# Mutational analysis of a minibinder against nascent polypeptide-associated complex protein

The binder covered a surface of nascent polypeptide-associated complex protein that ran from an N-terminal loop and helix onto a neighbouring β-sheet. Methionine and leucine made much of this surface hydrophobic, while glutamate, serine and glutamine offered polar partners on the sheet. All structures and binding effects described here were predicted by computation, and none was measured.

Target sequence: MLPNLNPKQLEKAMKKMGMSVDEIDAEEVLIKLRDGSQITISDPQVAKMNMQGQDSFQISGTVSEGQSEATESDIEMVVQQAGVSEDVAREALKSSGNDIAKAILSLQD

Starting binder sequence: SMSIFEKYKEAIKELILIALEQHREQGGSEEAEEELQRLLKALEKAKNITELQPIMWNLMLVVREMSQ

The two are predicted to dock like this:
Amino acid sequence: MLPNLNPKQLEKAMKKMGMSVDEIDAEEVLIKLRDGSQITISDPQVAKMNMQGQDSFQISGTVSEGQSEATESDIEMVVQQAGVSEDVAREALKSSGNDIAKAILSLQD
Amino acid sequence: SMSIFEKYKEAIKELILIALEQHREQGGSEEAEEELQRLLKALEKAKNITELQPIMWNLMLVVREMSQ
């Protein structure tokens, strides 16, 4: 009969092999791309693993894409369409993931 | 002699086989059986230590589910 394998015994076997796992309790994961866009992973499961000194992350969750900053043309569009100040438009776009239509809708009564 | 990667691969294979045997003895779900078999296939294809890490993580997830 093989020994019973449970999560605690598997963790011990992993440590004997020189592996460690750190489960990170994260609200979200943000990946900022070089082109100014970003990937957001919501309600993520994040495990940081180390094996032989090599770190890696196992990440899953709800994936969405957007811009890390609003463009000036997007801001001007929200200002014109919603009739708001530039500061209000910037905040609405930030809250809406830089989606112009969503930002305008958020500003309507 | 075996490389460090091959030693890890052998050890992980043993763990997956232990989990699979335990699962079958407990009459566990088809989903867990399929996942454990997928992990064995992924292990055979693994080329480096980086590819072993997700296999170990997914094995932990399956073992946690089997323990519920």
């Amino acid at each position: 009969m093989l020994p019973n394998l449970n999560p605690k015994q598997l963790e011990k076997a992993m440590k004997k092999m020189g592996m460690s796992v750190d489960e990170i309790d994260a609200e979200e994961v943000l990946i900022k791309l070089r082109d100014g866009s970003q990937i957001t992973i919501s309600d993520p499961q994040v495990a940081k693993m180390n094996m032989q000194g090599q770190d890696s992350f196992q990440i899953s969750g709800t994936v969405s894409e957007g811009q890390s900053e609003a463009t000036e043309s997007d801001i001007e569009m929200v200002v014109q369409q919603a009739g708001v100040s530039e500061d209000v438009a910037r905040e609405a776009l930030k809250s809406s993931g830089n989606d112009i239509a969503k930002a305008i809708l958020s500003l309507q009564d | 002699s075996m490389s460090i990667f091959e030693k890890y691969k052998e050890a992980i294979k043993e763990l997956i086989l232990i989990a699979l045997e335990q699962h079958r003895e407990q009459g566990g779900s088809e989903e867990a059986e399929e996942e454990l078999q997928r992990l064995l296939k992924a292990l055979e294809k693994a080329k480096n230590i980086t590819e072993l890490q997700p296999i170990m993580w997914n094995l932990m997830l399956v073992v946690r589910e089997m323990s519920q």

The 68-residue binder met the target with helices 1 and 3. Helix 1 lay mainly along the target's N-terminal region, and helix 3 spanned both that region and the sheet. At each step, a script introduced mutations into the parent sequence, meaning the best design up to that point, and the variant was compared with that parent.

## The N-terminal loop and the face of the sheet

In step 1, changing Glu21 to Arg and Gln22 to Glu in binder helix 1 left predicted binding about the same. Arg21 gave up the contact that glutamate had made with target Leu2. Glu22, which closely matches glutamine in shape, still lay against target Asn4 and Leu5 and kept the hydrogen bond to the Leu5 backbone. The starting design remained the parent sequence.

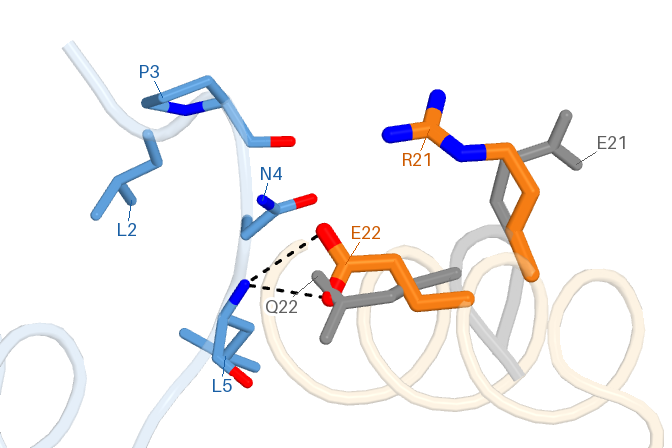
Binder Glu21 to Arg and Gln22 to Glu beside target Leu2, Asn4 and Leu5, with old side chains in gray, new ones in orange and target residues in blue. Here and below, any dashes link polar atoms that lie close in one sampled model; only those that persist from model to model count as bonds in the text.

Step 2 combined Pro54 to Asn with Trp57 to Ile in helix 3 and was predicted to diminish binding greatly. The broad tryptophan ring had covered target Val21, Glu23, Ala47, Met49 and Gln58, whereas isoleucine reached only the last two. Asn54 lost just a marginal contact with target Gln58. Reduced coverage of the sheet was therefore the likelier cause, and the pair was discarded.

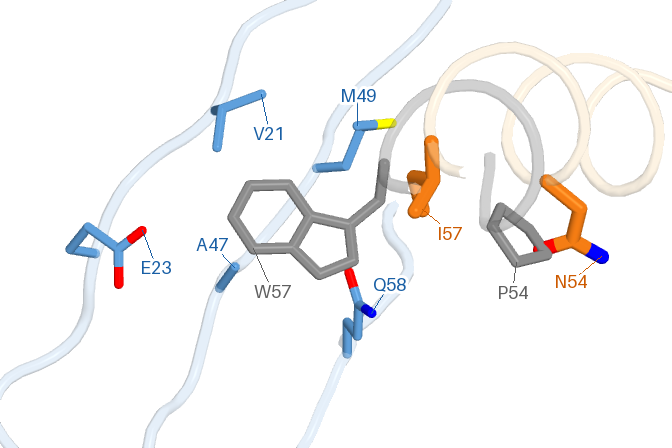
Binder Trp57 to Ile and Pro54 to Asn, with target Val21, Glu23, Ala47, Met49 and Gln58.

For Ile49 to Glu and Arg64 to Tyr, near opposite ends of helix 3, the predicted effect in step 3 was neutral. Glu49 only grazed target Met51 and Gln52, where isoleucine had rested. Tyr64 stayed against target Pro7 but could not replace the arginine's salt bridge to target Glu23. Binder Trp57 gained contacts on the sheet, including a hydrogen bond to target Ser56, which may have offset these losses. Neither mutation was kept.

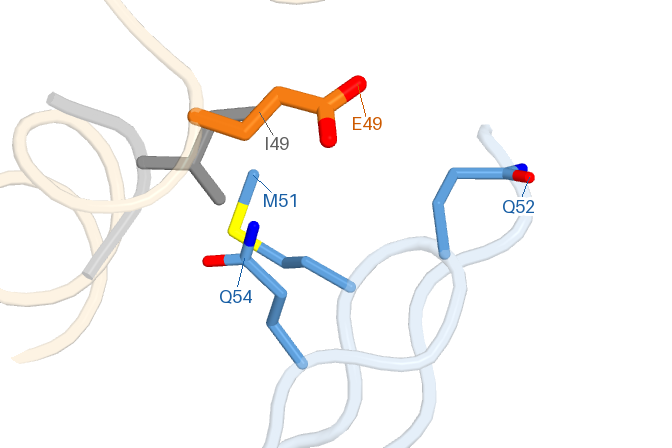
Binder Ile49 to Glu near target Met51, Gln52 and Gln54.

## The target helix and its surroundings

The step 4 variant, carrying Leu52 to Lys and Met60 to Ile in helix 3, was expected to be a weaker binder and was set aside. Lys52 still touched target Met51, but brought a charge next to that nonpolar side chain. Ile60 kept target Leu10 and exchanged Pro7 and Glu11 for Met14. A short, branched residue may have followed the target helix less well than flexible methionine, although either mutation could have been responsible.

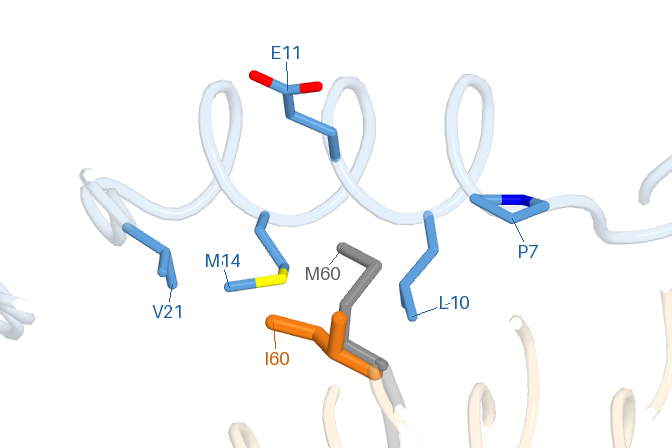
Binder Met60 to Ile, with target Pro7, Leu10, Glu11 and Met14.

Step 5 changed Ile12 to Asn and Ile18 to Val in helix 1, and the predicted effect was negative. Ile12 had rested on target Met17, whereas polar asparagine only skimmed Met17 and Met19. Val18 retained target Leu2 and Leu5 with a smaller side chain. Both mutations removed nonpolar surface from a hydrophobic contact, a plausible reason for the decline, and neither was carried forward.

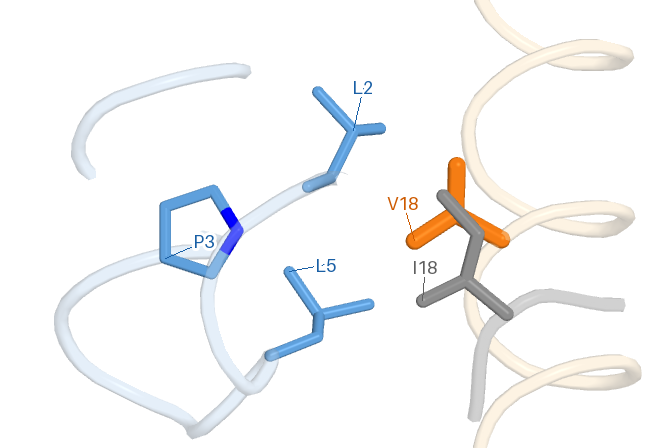
Binder Ile18 to Val beside target Leu2, Pro3 and Leu5.

Ile49 to Thr and Ser67 to Gln, made at the ends of helix 3 in step 6, produced no appreciable change in predicted binding. Threonine loosened the contact with target Met51 and Gln52. Where serine had met only target Pro7, the longer Gln67 also reached Asn6 and hydrogen-bonded to the Leu5 backbone. The gain and loss may have cancelled, or both may have been minor. The parent sequence stood.

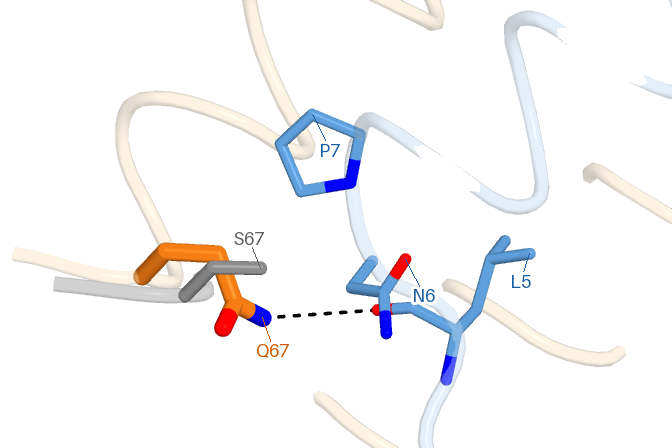
Binder Ser67 to Gln, with target Leu5, Asn6 and Pro7.

In step 7, Ile4 to His in helix 1 and Trp57 to Arg in helix 3 were predicted to diminish binding sharply and were rejected. The variant could not be placed reliably on the target, so its contacts were unknown. Ile4 had touched target Gln52, and Trp57 had covered the patch around target Val21, Ala47 and Met49. A flexible, charged arginine was plausibly a poor substitute for a ring there.

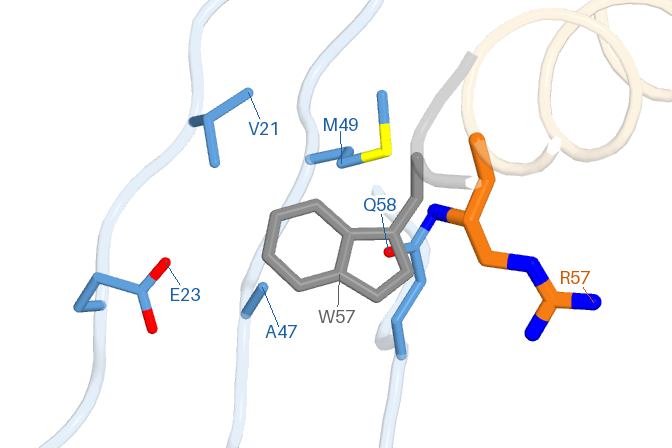
The site of binder Trp57 to Arg, with target Val21, Glu23, Ala47, Met49 and Gln58.

With Leu15 to His and Glu25 to Leu in helix 1, the step 8 variant was expected to bind about as well as its parent. Histidine preserved the leucine's contacts with target Leu10 and Ala13 and added Met14. Leu25 reached target Leu2 from a position that had lacked a stable partner. The cost of partly burying a polar ring may have balanced the added contacts, and the pair was not adopted.

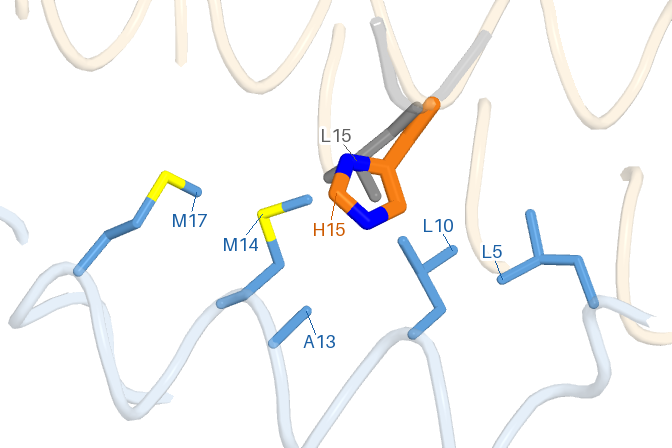
Binder Leu15 to His among target Leu10, Ala13, Met14 and Met17.

## The sheet around target Glu23, Met49 and Met51

Step 9 introduced Leu52 to Phe and Arg64 to Met in helix 3, with a neutral predicted effect that left the parent sequence in place. Phenylalanine met target Met51 as leucine had. Met64 kept target Pro7 and lost the salt bridge to Glu23, while binder Trp57 again found a hydrogen bond to target Ser56. As in step 3, the salt bridge appeared dispensable.

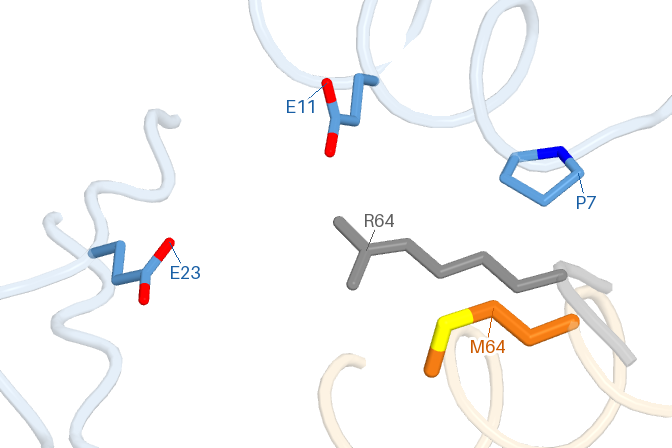
Binder Arg64 to Met, with target Pro7, Glu11 and Glu23.

Step 10 paired Tyr8 to His in helix 1 with Trp57 to Tyr in helix 3, and predicted binding was essentially unchanged. Tyr57 covered the same sheet residues as tryptophan and added a hydrogen bond to target Glu23. The shorter His8 still touched target Met17, but lost Met51 and the hydrogen bonds to Gln52 and the Met17 backbone. The pair was not retained, though it suggested that another aromatic ring could serve at position 57.

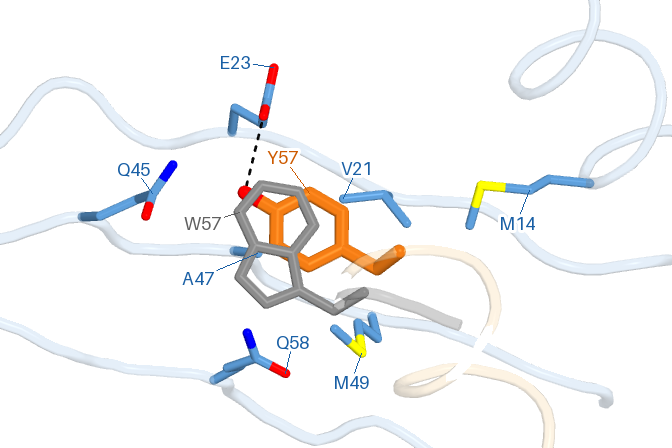
Binder Trp57 to Tyr, with target Val21, Glu23, Ala47, Met49 and Gln58.

In step 11, Gln53 to Met and Trp57 to Tyr, both in helix 3, were predicted to boost binding. Gln53 had lain against target Met49 and Met51 and hydrogen-bonded to Ser56 and the Gln54 backbone. Methionine traded those bonds for wider packing that also took in target Met19, Asn50, Gln54 and Ser56, and its flexible, nonpolar chain probably suited this methionine-rich site. Tyr57 again bonded to target Glu23, and binder Asn58 gained a hydrogen bond to target Gln58. Neither mutation was tested alone, and both entered the parent sequence.

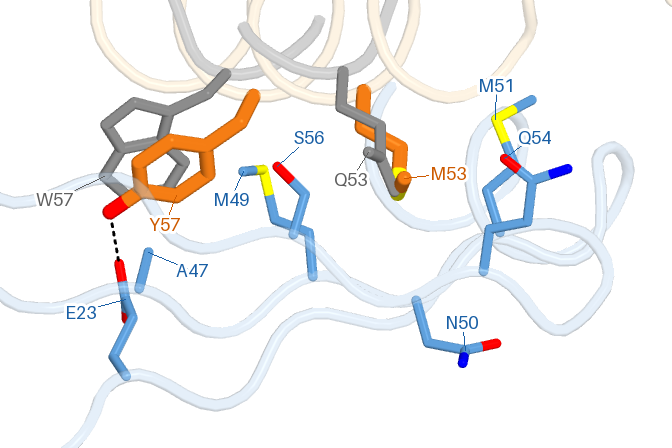
Binder Gln53 to Met and Trp57 to Tyr, with target Glu23, Met49, Met51, Gln54 and Ser56.

The predicted effect of Tyr57 to Phe and Arg64 to Met, made in helix 3 in step 12, was strongly negative. Lacking the hydroxyl, Phe57 lost the hydrogen bond to target Glu23 along with its packing against Val21 and Glu23. Met64 removed the salt bridge to the same glutamate. Because Met64 had been tolerated alongside tryptophan, the smaller ring may have depended more on a polar anchor at this side of the sheet. The variant was dropped.

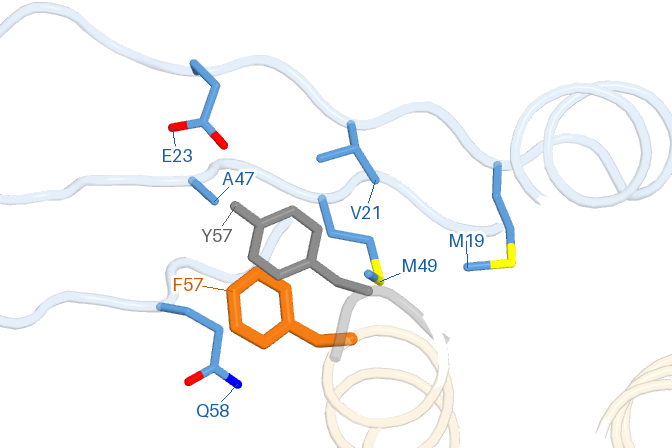
Binder Tyr57 to Phe near target Val21, Glu23, Ala47, Met49 and Gln58.

## Polar contacts bordering the hydrophobic surface

Step 13 changed Asn58 to Arg and Leu59 to Arg in helix 3, giving what was expected to be a much weaker binder. Arg58 lost the hydrogen bond to target Gln58. Arg59 left target Leu10 for a salt bridge with Glu11, and the binder shifted, breaking the packing of its Ile18 and the hydrogen bond of its Gln22 with target Leu5. The new charge pair apparently did not repay this disruption, and the mutations were discarded.

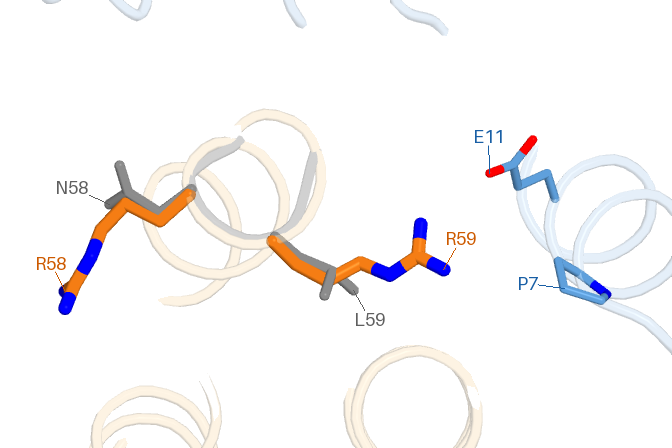
Binder Leu59 to Arg and Asn58 to Arg, with target Pro7 and Glu11 and the old binder superimposed on the new pose.

Glu21 to Ala in helix 1 and Arg64 to Ala in helix 3 made little difference to predicted binding in step 14. Ala21 lost an already faint contact with target Leu2. Ala64 only brushed target Pro7 and could form no salt bridge with Glu23. Both long side chains thus seemed to contribute little while Tyr57 was present. The parent sequence was unchanged.

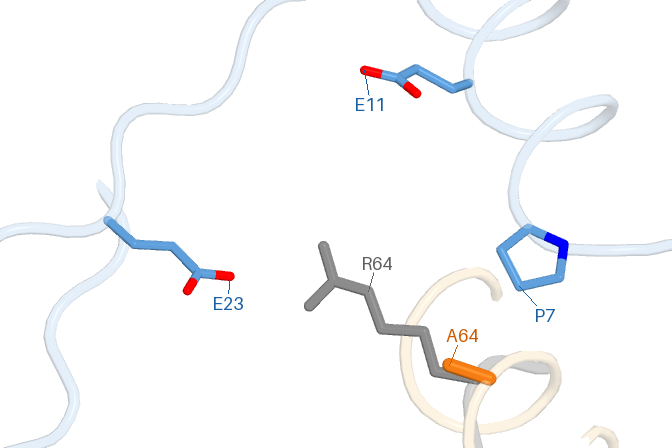
Binder Arg64 to Ala, with target Pro7, Glu11 and Glu23.

Step 15, comprising Gln22 to Ile in helix 1 and Arg64 to His in helix 3, was predicted to diminish binding substantially and was not carried forward. Ile22 still touched target Leu5, but lost Asn4 and had no polar group to bond with the Leu5 backbone. His64 lost much the same contacts as the tolerated alanine. This pointed toward position 22, although a penalty specific to histidine could not be excluded.

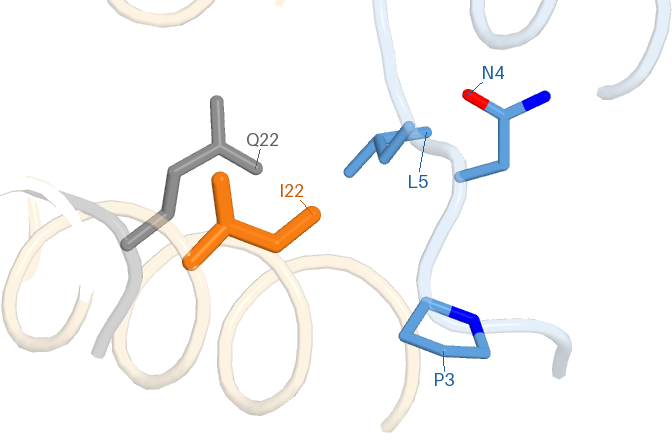
Binder Gln22 to Ile beside target Pro3, Asn4 and Leu5.

## The strand carrying target Ser56 and Gln58, and nearby sites

In step 16, Glu21 to Gly in helix 1 and Met53 to Asp in helix 3 had a large negative predicted effect. Asp53 hydrogen-bonded to target Ser56 but kept only Met49 of the methionine's packing partners, and binder Tyr57 and Asn58 lost their hydrogen bonds. A short, charged side chain probably fitted poorly among the target's methionines, and glycine may also have destabilized helix 1. Both mutations were rejected.

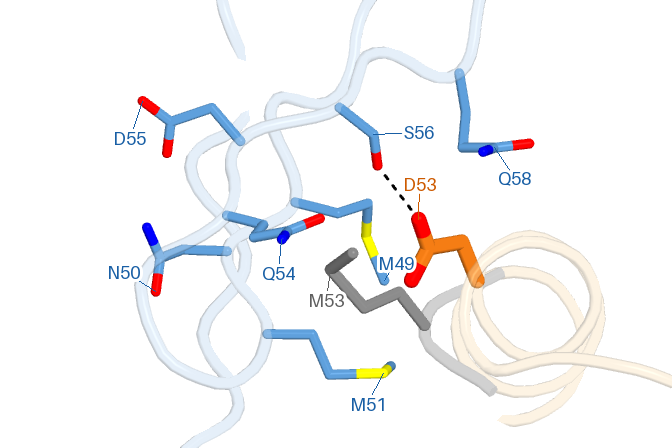
Binder Met53 to Asp, with target Met49, Met51, Gln54 and Ser56.

The step 17 variant, with Tyr8 to His in helix 1 and Pro54 to His in helix 3, was expected to be a stronger binder. Proline had touched only target Met49, whereas His54 also lay against Gln58 and hydrogen-bonded to both Ser56 and Gln58. His8 kept target Met17 and Met51 but lost the tyrosine's hydrogen bonds. The contacts suggested that His54, able both to pack and to bond, supplied the gain, although no variant isolated it. Both mutations joined the parent sequence.

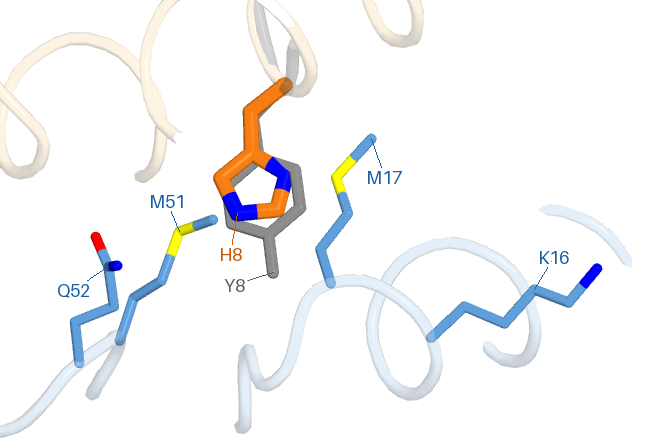
Binder Tyr8 to His near target Lys16, Met17, Met51 and Gln52.

Asn58 to Gln and Arg64 to Lys, made in helix 3 in step 18, were predicted to diminish binding and were not kept. The binder's new glutamine preserved the hydrogen bond to target Gln58. Lys64 stayed on target Pro7 without the salt bridge to Glu23. Since that bridge had been lost harmlessly in step 14, the contacts did not explain the decline.

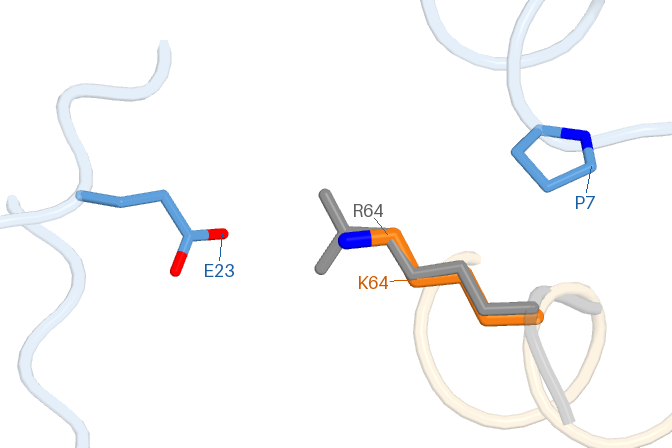
Binder Arg64 to Lys, with target Pro7 and Glu23.

## The interface as a whole

The best design came from step 17 and carried Tyr8 to His, Gln53 to Met, Pro54 to His and Trp57 to Tyr. It was expected to be a much stronger binder than the starting design, and its interface was modelled with confidence.

Final binder sequence: SMSIFEKHKEAIKELILIALEQHREQGGSEEAEEELQRLLKALEKAKNITELMHIMYNLMLVVREMSQ

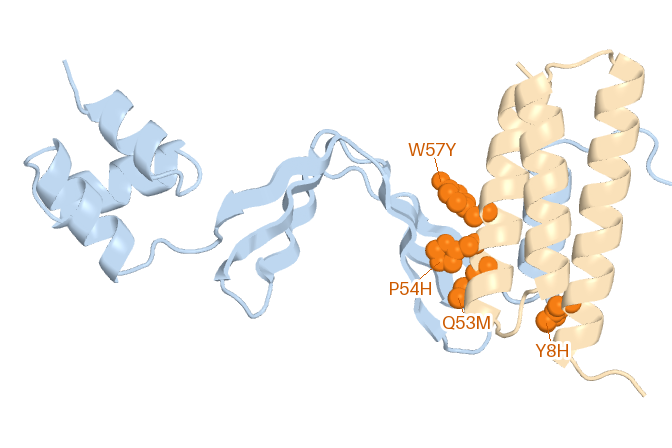
The final complex, with the target in pale blue, the binder in pale orange and side chains that differ from the start as orange spheres.

The predictions favored a binder whose helix 3 covered the target's sheet broadly and formed hydrogen bonds around that packing. This meant a flexible, nonpolar methionine at binder position 53, histidine at 54 facing target Ser56 and Gln58, and tyrosine or tryptophan at 57 reaching from target Val21 to Met49. Against the target's N-terminal region, they favored keeping hydrophobic residues at binder positions 12, 18, 59 and 60, with glutamine or glutamate at 22 to bond to the backbone of target Leu5.

Binder positions 21, 49 and 64 each accepted several substitutions, and an added salt bridge or hydrogen bond did not ensure better predicted binding. With the caution that every mutation was tested in a pair, the predictions argued against isoleucine, arginine or phenylalanine at 57, a nonpolar residue at 22, a polar one at 12, and charges at 52, 53 or 59, where the binder faced the target's methionines and leucines.